# Tuning a nanobody against a PTS sugar transporter subunit

The target was subunit IIA of a PTS sugar transporter from Anaerococcus, and the binder was a 112-residue nanobody.

Target sequence: MLSDILFLERMSKVDKVNDWETAIEIATKPLIDDESVKSEYVNDMISSINKYGPYIVIDDYIAIPHAISEENVNKQSMSLLSIKEPVDLLGNPVKLFIVLAPEDRDSHMQSLAELSELLMDEEKKDIFINGSLEEINELIKKGA

Starting nanobody: EVQLVESGGGLVQAGGSLRLSCVASGIRLSPFRMAWYRQPPGNERDWVATIKLRRTEYADSVKGRFTVSRDNAKNTLYLQMNSLEPEDTATYYCWDSFRLIWGQGTLVTVSS

Computed backbone of the complex, before any changes:
């Protein structure tokens, strides 16, 4: 269930962030704080983006930062950062950073399917990008 | 075993069409972002097309001729290639950007 790994305590909302690296750091902080990931996981994600390009951008304004890192992920988890003003990610404006911490290449597939169904709906997508954290949390709880 | 397997390549005359398939084995196809690349003989791997959640993007050299799509029920990514030209000759690879894995490739040869 998406709601089991992404919930209100793992969500943040800010007005502006200077760059996409900082956005990923901020987005990941709740997972570091609850020990779902080590702080080094931030560098794993940044390194992967530098290596493969902006592969994490999956729709207008939406990125899902992730890396394959067995040593720096302690348990499967997700976090979310909503930003009012778009951040440039290698030529892509992004307002929503959803960090994914998989234990392996196939973890979270049900949660990813639930997330994709929510984001395919234009009204729900707008709530994820522009809505309050409470509105986002309610969508996830009602989910697929 | 988790892998991506391309098929549908072959020899075709210029002006012809082919449809490539990329089937995910042992896993579900990523719902978010996947891509096609190609490697012409003796050259580096070049980007061809990307499919995101609801948008597609194409290299200038293939716009209007190639169409990327996916069928989640069949666990398959497609590349429809029309109006093929000799410069389209390459090994074509699919790429799952979520898992950071490549397929093994399928060879397309376009003869004049």
């Amino acid at each position: 269930m998406l709601s089991d790994i992404l919930f209100l305590e793992r969500m943040s909302k800010v007005d502006k962030v200077n760059d996409w690296e900082t956005a990923i750091e901020i987005a990941t902080k709740p997972l570091i704080d609850d020990e779902s990931v080590k702080s080094e996981y931030v560098n794993d994600m940044i390194s992967s983006i530098n290596k493969y390009g902006p592969y994490i951008v999956i729709d207008d304004y939406i990125a899902i930062p992730h890396a394959i890192s067995e040593e720096n992920v302690n348990k499967q988890s997700m976090s979310l950062l909503s930003i009012k003003e778009p951040v440039d990610l290698l030529g892509n404006p992004v307002k929503l950073f959803i960090v994914l911490a998989p234990e392996d290449r196939d973890s979270h597939m049900q949660s990813l399917a639930e997330l994709s169904e929510l984001l395919m709906d234009e009204e729900k997508k707008d709530i994820f990008i522009n809505g309050s954290l409470e509105e986002i949390n309610e969508l996830i709880k009602k989910g697929a | 075993e988790v892998q991506l397997v391309e098929s549908g390549g072959g020899l075709v005359q210029a002006g012809g069409s082919l449809r490539l398939s990329c089937v995910a084995s042992g896993i579900r196809l990523s719902p978010f972002r996947m891509a096609w690349y190609r490697q012409p003989p003796g050259n580096e791997r070049d980007w061809v097309a990307t499919i995101k959640l609801r948008r597609t993007e194409y290299a200038d050299s293939v716009k209007g001729r190639f169409t990327v799509s996916r069928d989640n029920a069949k666990n398959t990514l497609y590349l429809q290639m029309n109006s093929l030209e000799p410069e389209d000759t390459a090994t074509y690879y699919c790429w799952d950007s979520f898992r950071l894995i490549w397929g093994q490739g399928t060879l397309v040869t376009v003869s004049s």

All structures and binding changes described here were computed, not measured. Residues are numbered sequentially along each chain, without an antibody numbering scheme.

The starting design sat on the target through all three CDR loops. In CDR1, Phe32 lay against a hydrophobic patch including target Ile58, Ile64 and Leu112. CDR2 paired its backbone with target Ile58 and formed salt bridges to nearby acidic residues, while CDR3 reached target Tyr52, Tyr55 and His66. Each candidate below mutated the binder and was compared with the baseline, the best design up to that point.

## 1. Lysine 52 to leucine

With leucine replacing lysine 52 in CDR2, the binder was predicted to bind better. Both side chains rested against target Ile58, but leucine offered this hydrophobic neighbor an uncharged partner, probably an easier one to bury. Binder Arg28 also gained contact with target Met109. This candidate became the baseline.

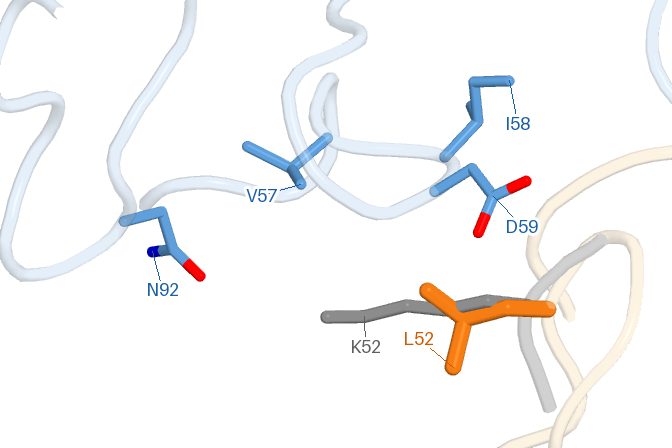
Lysine 52 to leucine near target Val57, Ile58 and Asp59, with the old side chain gray, the new one orange and target residues blue. Dashes in these pictures mark polar contacts in a single prediction; the text goes by what most predictions agree on, which may be fewer bonds.

## 2. Serine 97 to glycine

Introducing glycine at CDR3 position 97 left predicted binding about the same. Serine only grazed target Tyr55, as did glycine, so the side chain apparently contributed little. The baseline kept serine.

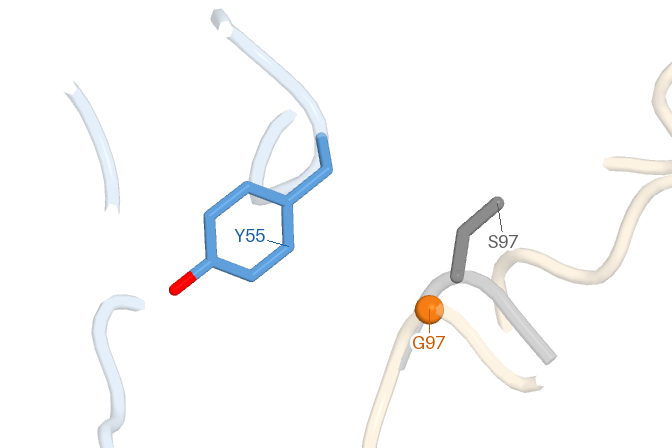
Serine 97 to glycine beside target Tyr55.

## 3. Phenylalanine 98 to leucine

The variant changing phenylalanine 98 to leucine in CDR3 was a stronger predicted binder than the baseline. Leucine gave up the ring's contacts with target Ile58, Ile64 and Leu100, but kept the backbone hydrogen bond to His66, still touched His66 and Leu112, and reached Met109. A smaller, branched hydrophobe may have fitted this spot more comfortably. The mutation was carried forward.

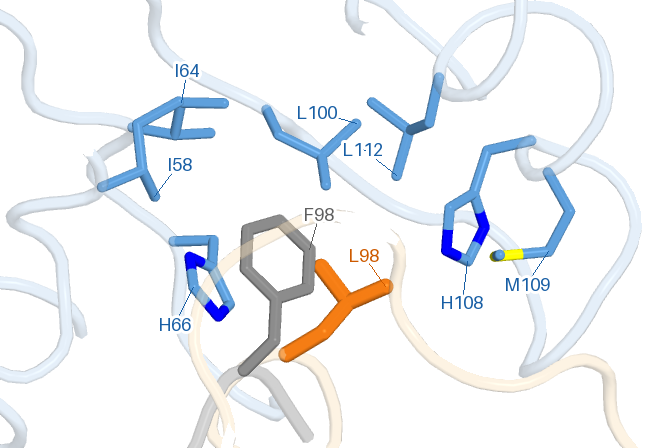
Phenylalanine 98 to leucine among target Ile64, His66, Met109 and Leu112.

## 4. Leucine 98 to alanine

When leucine 98 became alanine, the complex was expected to form less readily. Alanine added a backbone hydrogen bond to target His108 but no longer packed against His66 or Leu112, suggesting that a methyl group underfilled the site. The baseline's salt bridge between binder Arg28 and target Asp106 also disappeared. Leucine stayed.

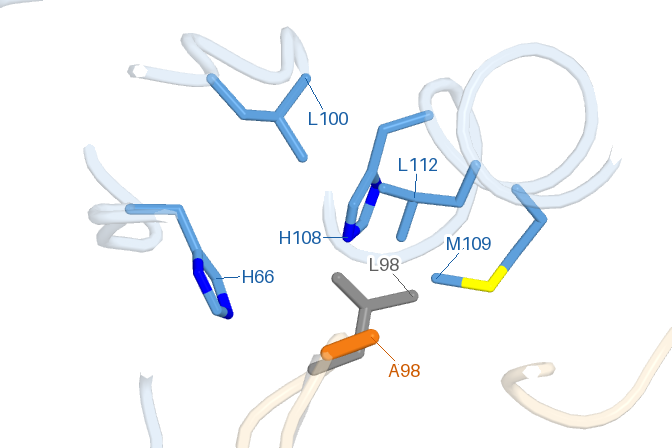
Leucine 98 to alanine near target His66, His108, Met109 and Leu112.

## 5. Arginine 33 to glutamine

With glutamine in place of arginine 33 in CDR1, the binder bound less well in the model. Arginine had lain against target Tyr55 while hydrogen-bonding to the backbone of Val57. Glutamine kept only the tyrosine contact, perhaps because it was too short to do both jobs. It was not kept.

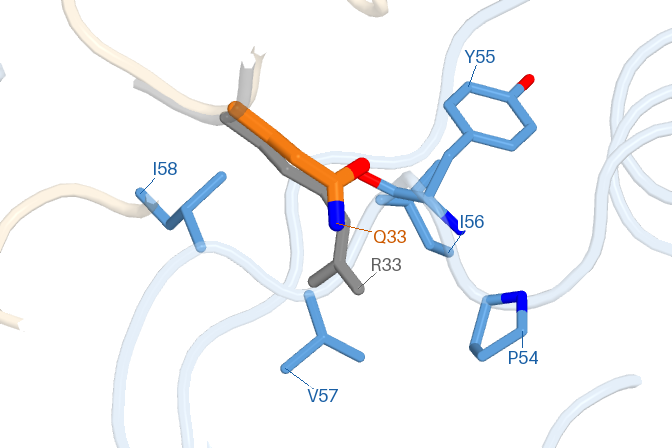
Arginine 33 to glutamine beside target Tyr55 and Val57.

## 6. Arginine 33 to tyrosine

Changing arginine 33 to tyrosine lowered predicted binding sharply. The ring touched target Tyr55, but the bond to the Val57 backbone was again missing. A rigid aromatic group probably could not follow arginine's flexible path, and the baseline stood.

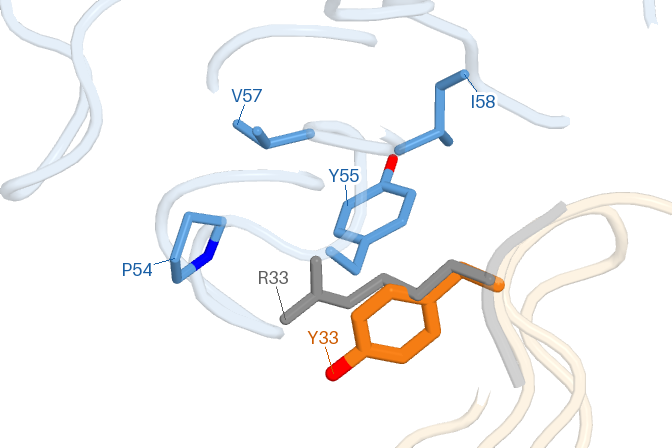
Arginine 33 to tyrosine near target Pro54, Tyr55 and Val57.

## 7. Proline 31 to histidine

The variant changing proline 31 to histidine in CDR1 was computed to be a weaker binder. Histidine preserved proline's contact with target Ser116, added a hydrogen bond to it and reached Ala113. However, binder Arg28 lost its salt bridge and binder Leu98 lost contact with target Met109. Proline, which was retained, may have helped hold the loop in shape.

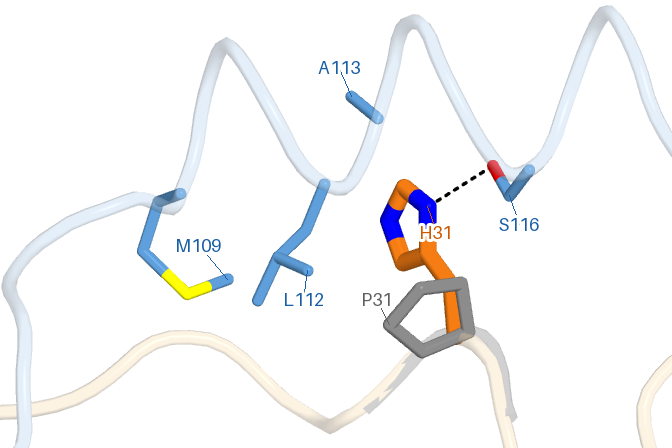
Proline 31 to histidine near target Ala113 and Ser116.

## 8. Tryptophan 95 to isoleucine

Once tryptophan 95 in CDR3 became isoleucine, the complex was predicted to form less readily. The broad indole ring had rested on target Tyr55, whereas isoleucine made no stable contact with the target. Hydrophobicity without the reach seemed insufficient, and tryptophan remained.

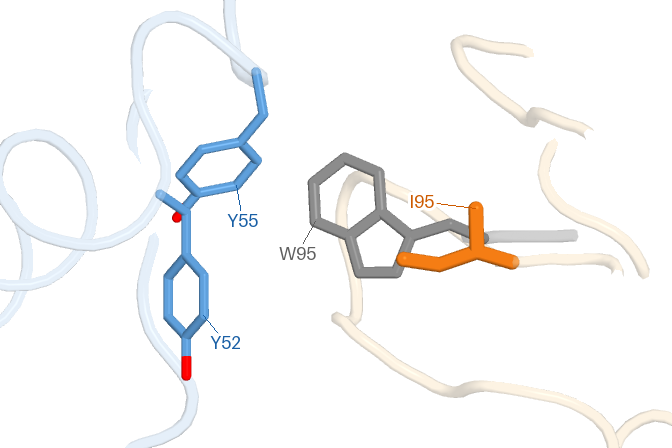
Tryptophan 95 to isoleucine near target Tyr52 and Tyr55.

## 9. Arginine 54 to methionine

With arginine 54 in CDR2 changed to methionine, modelled binding was about the same. Methionine still touched target Met120 but gave up the Asp59 contact and the Glu122 salt bridge. It also removed a positive charge from beside target Lys125, so lost attraction and relieved repulsion may have cancelled. The baseline was unchanged.

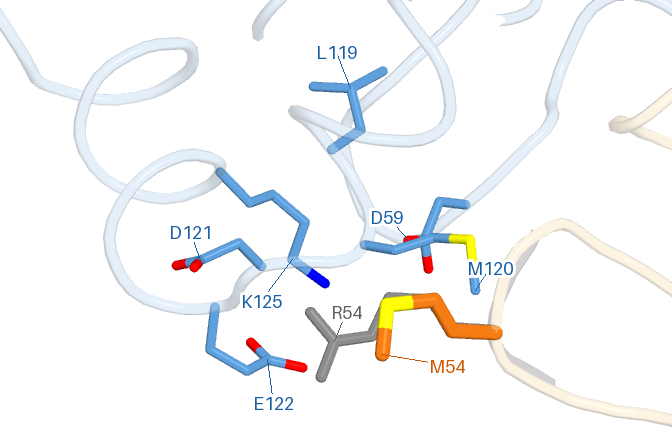
Arginine 54 to methionine near target Asp59, Met120, Glu122 and Lys125.

## 10. Arginine 33 to phenylalanine

Introducing phenylalanine for arginine 33 greatly reduced predicted binding. The ring left target Tyr55 and Val57 for Ile58, Ile64 and His66, while neighboring binder Phe32 lost contact with target Leu112. Like glutamine and tyrosine, it lacked the bond to the Val57 backbone, which suggests that this bond mattered. Arginine stayed.

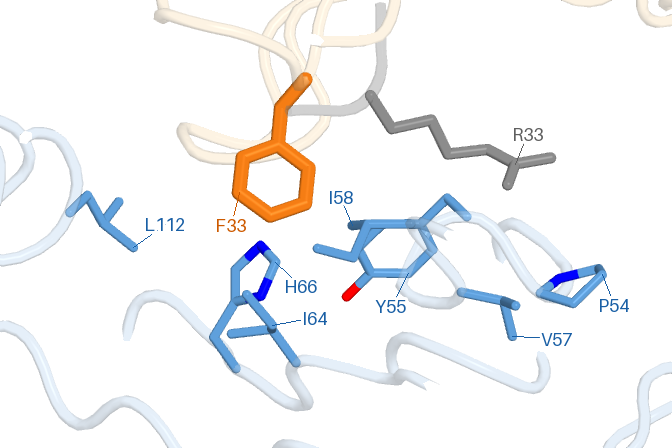
Arginine 33 to phenylalanine among target Tyr55, Val57, Ile58, Ile64 and His66.

## 11. Serine 97 to asparagine

The variant changing serine 97 to asparagine was a much weaker binder in the model. Asparagine kept the Tyr55 contact and the backbone bond to His66 that serine made with the target in this baseline, and added a hydrogen bond to the Tyr55 backbone. These contacts did not explain the drop, although binder Arg28 lost its salt bridge. Since glycine had been tolerated, crowding was one possible cause. The candidate was set aside.

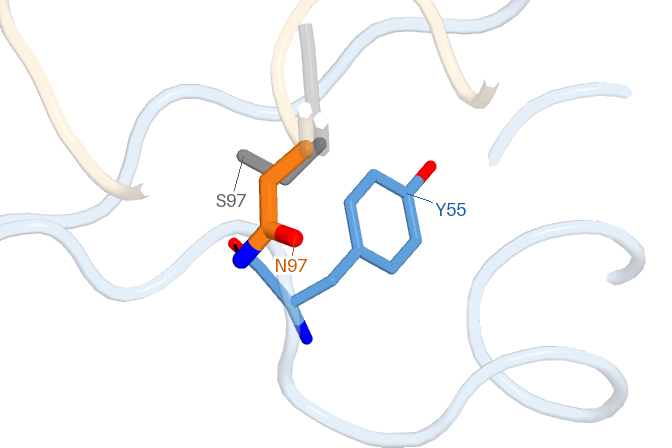
Serine 97 to asparagine beside target Tyr55.

## 12. Leucine 98 to arginine

After leucine 98 was changed to arginine, the complex was expected to form less readily. Arginine stayed against target His66 and Leu112 and hydrogen-bonded to the backbones of Arg105 and Ser107, but lost Met109. The new bonds probably did not repay the cost of putting a charge in a largely hydrophobic site. Leucine was kept.

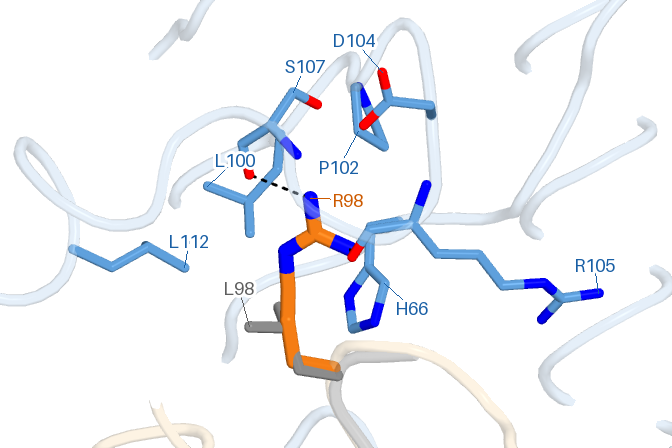
Leucine 98 to arginine near target His66, Arg105, Ser107 and Leu112.

## 13. Serine 97 to glycine and arginine 99 to histidine

With serine 97 changed to glycine and arginine 99 to histidine, both in CDR3, the binder was predicted to bind better. Glycine dropped the contact with target Tyr55 but preserved the backbone bond to His66. Histidine traded arginine's hydrogen bond to the target Arg105 backbone for packing against Met109, possibly also easing repulsion between the arginines.

Glycine alone had made little difference, but on an earlier baseline, and histidine was never tested alone, so neither could take sole credit. Both mutations entered the baseline.

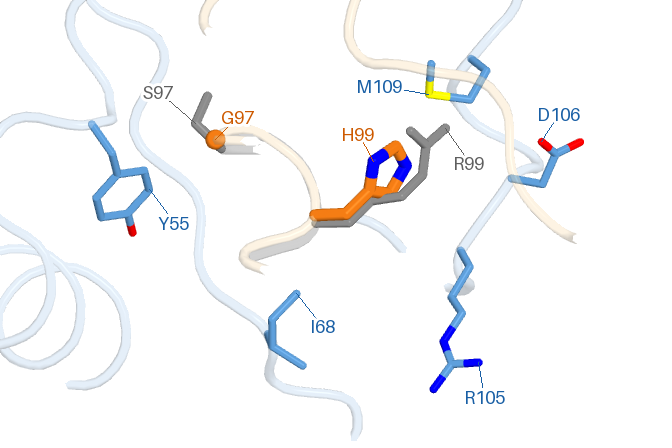
Serine 97 to glycine and arginine 99 to histidine near target Tyr55, Arg105 and Met109.

## 14. Arginine 28 to lysine and tryptophan 95 to arginine

Changing arginine 28 to lysine in CDR1 and tryptophan 95 to arginine in CDR3 lowered computed binding steeply. Despite its matching charge, lysine lost both the salt bridge and the hydrogen bond to target Asp106, and only brushed Met109. Arginine at 95 touched target Tyr52 instead of Tyr55. Either change could have been responsible, and neither was adopted.

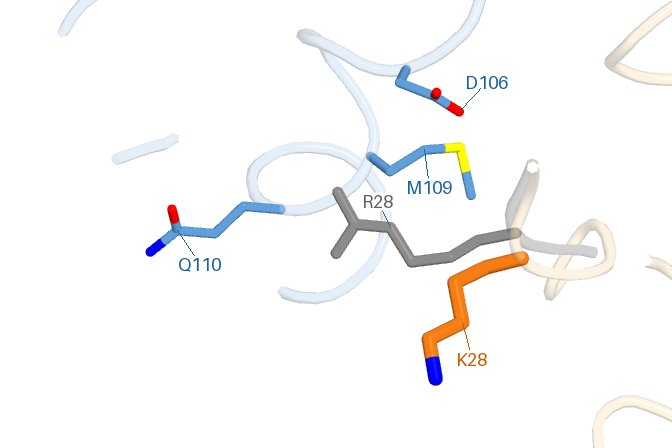
Arginine 28 to lysine near target Asp106, Met109 and Gln110.

## 15. Phenylalanine 32 to tryptophan and leucine 100 to asparagine

The variant changing phenylalanine 32 to tryptophan in CDR1 and leucine 100 to asparagine in CDR3 was a far weaker predicted binder. Phenylalanine had covered target Ile58, Ile64, Leu112 and Ser116, and leucine had rested on Tyr52 and Tyr55. The candidate could not be placed reliably on the target, so its contacts were unknown and the mutations' effects could not be separated. The baseline held.

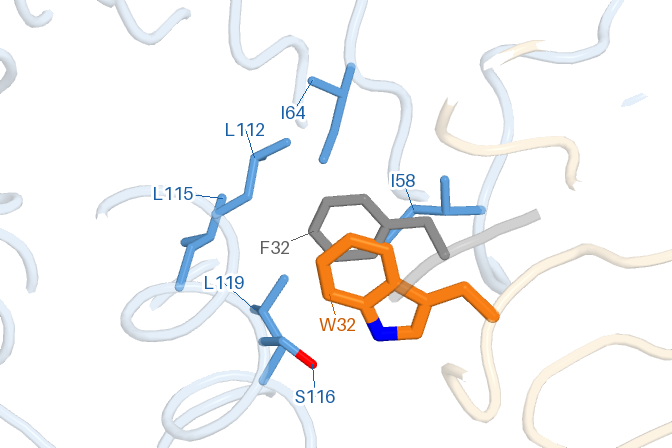
Phenylalanine 32 to tryptophan near target Ile58, Ile64, Leu112 and Ser116.

## 16. Leucine 100 to asparagine

When binder leucine 100 alone became asparagine, the complex was predicted to form much less readily. Asparagine touched target Tyr52 but lost Tyr55, and the backbone pairing between binder Leu53 and target Ile58 disappeared. A polar amide seemed a poor match for these aromatic rings. This mutation, which was discarded, could have accounted for the previous result without any harm from tryptophan.

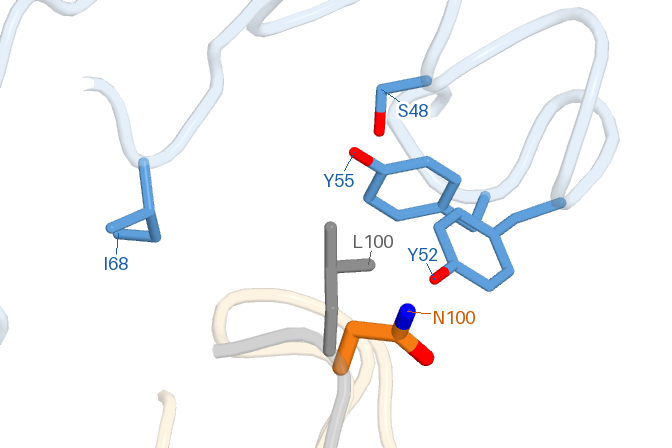
Leucine 100 to asparagine near target Tyr52 and Tyr55.

## 17. Phenylalanine 32 to methionine and leucine 100 to methionine

With methionine replacing both phenylalanine 32 and leucine 100, the binder bound far less well in the model. The old contacts survived, while Met32 added target Leu115 and Met100 added Ala67 and Ile68, so contacts did not explain the loss. Flexible chains may have been costlier to fix in place, but neither mutation was tested alone. Both were dropped.

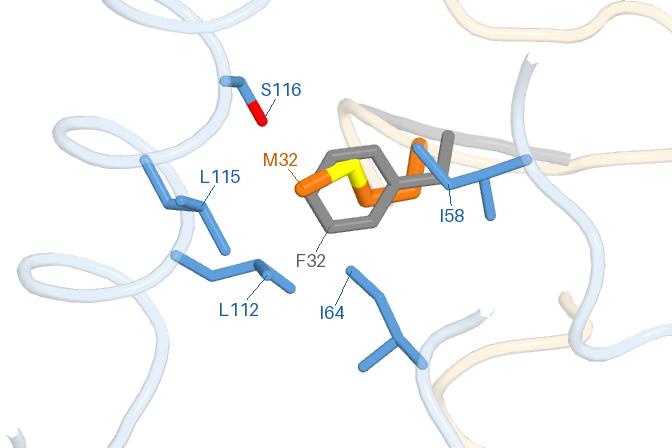
Phenylalanine 32 to methionine among target Ile58, Ile64, Leu112 and Leu115.

## What this target wants from a binder

The best design was candidate 13, which combined lysine 52 to leucine, serine 97 to glycine, phenylalanine 98 to leucine and arginine 99 to histidine. Its interface was modelled with confidence, and its predicted binding was far better than that of the starting design.

Final nanobody: EVQLVESGGGLVQAGGSLRLSCVASGIRLSPFRMAWYRQPPGNERDWVATILLRRTEYADSVKGRFTVSRDNAKNTLYLQMNSLEPEDTATYYCWDGLHLIWGQGTLVTVSS

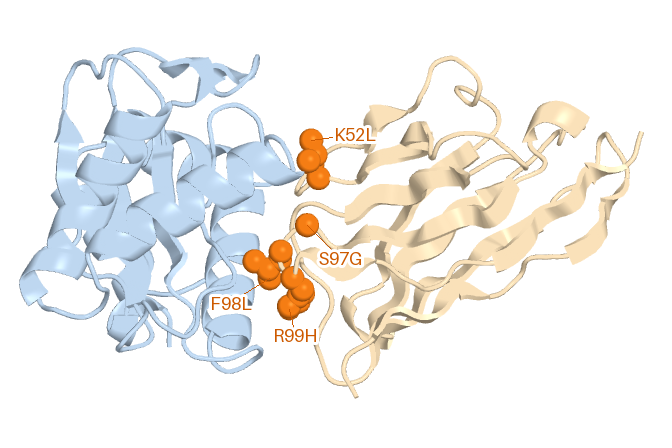
The final complex, with the target pale blue, the binder pale orange and side chains that differ from the start shown as orange spheres.

The predictions favored well-fitted hydrophobic side chains on the binder: leucine at 52 against target Ile58, leucine at 98 against His66, Met109 and Leu112, and tryptophan at 95 and leucine at 100 against the Tyr52 and Tyr55 patch. They also favored arginine at 33 reaching the target Val57 backbone, proline at 31, and a small residue at 97, best as glycine paired with histidine at 99. Binder Phe32 on the hydrophobic patch and Arg28 at target Asp106 appeared worth keeping, though they were changed only alongside other residues. Position 54 tolerated losing its charge.

The predictions argued against aromatic rings or glutamine at 33, asparagine at 97 or 100, a shorter side chain at 95, and a tiny or charged one at 98. Extra contacts alone were a poor guide, since several candidates gained them while disturbing others and were predicted to bind worse.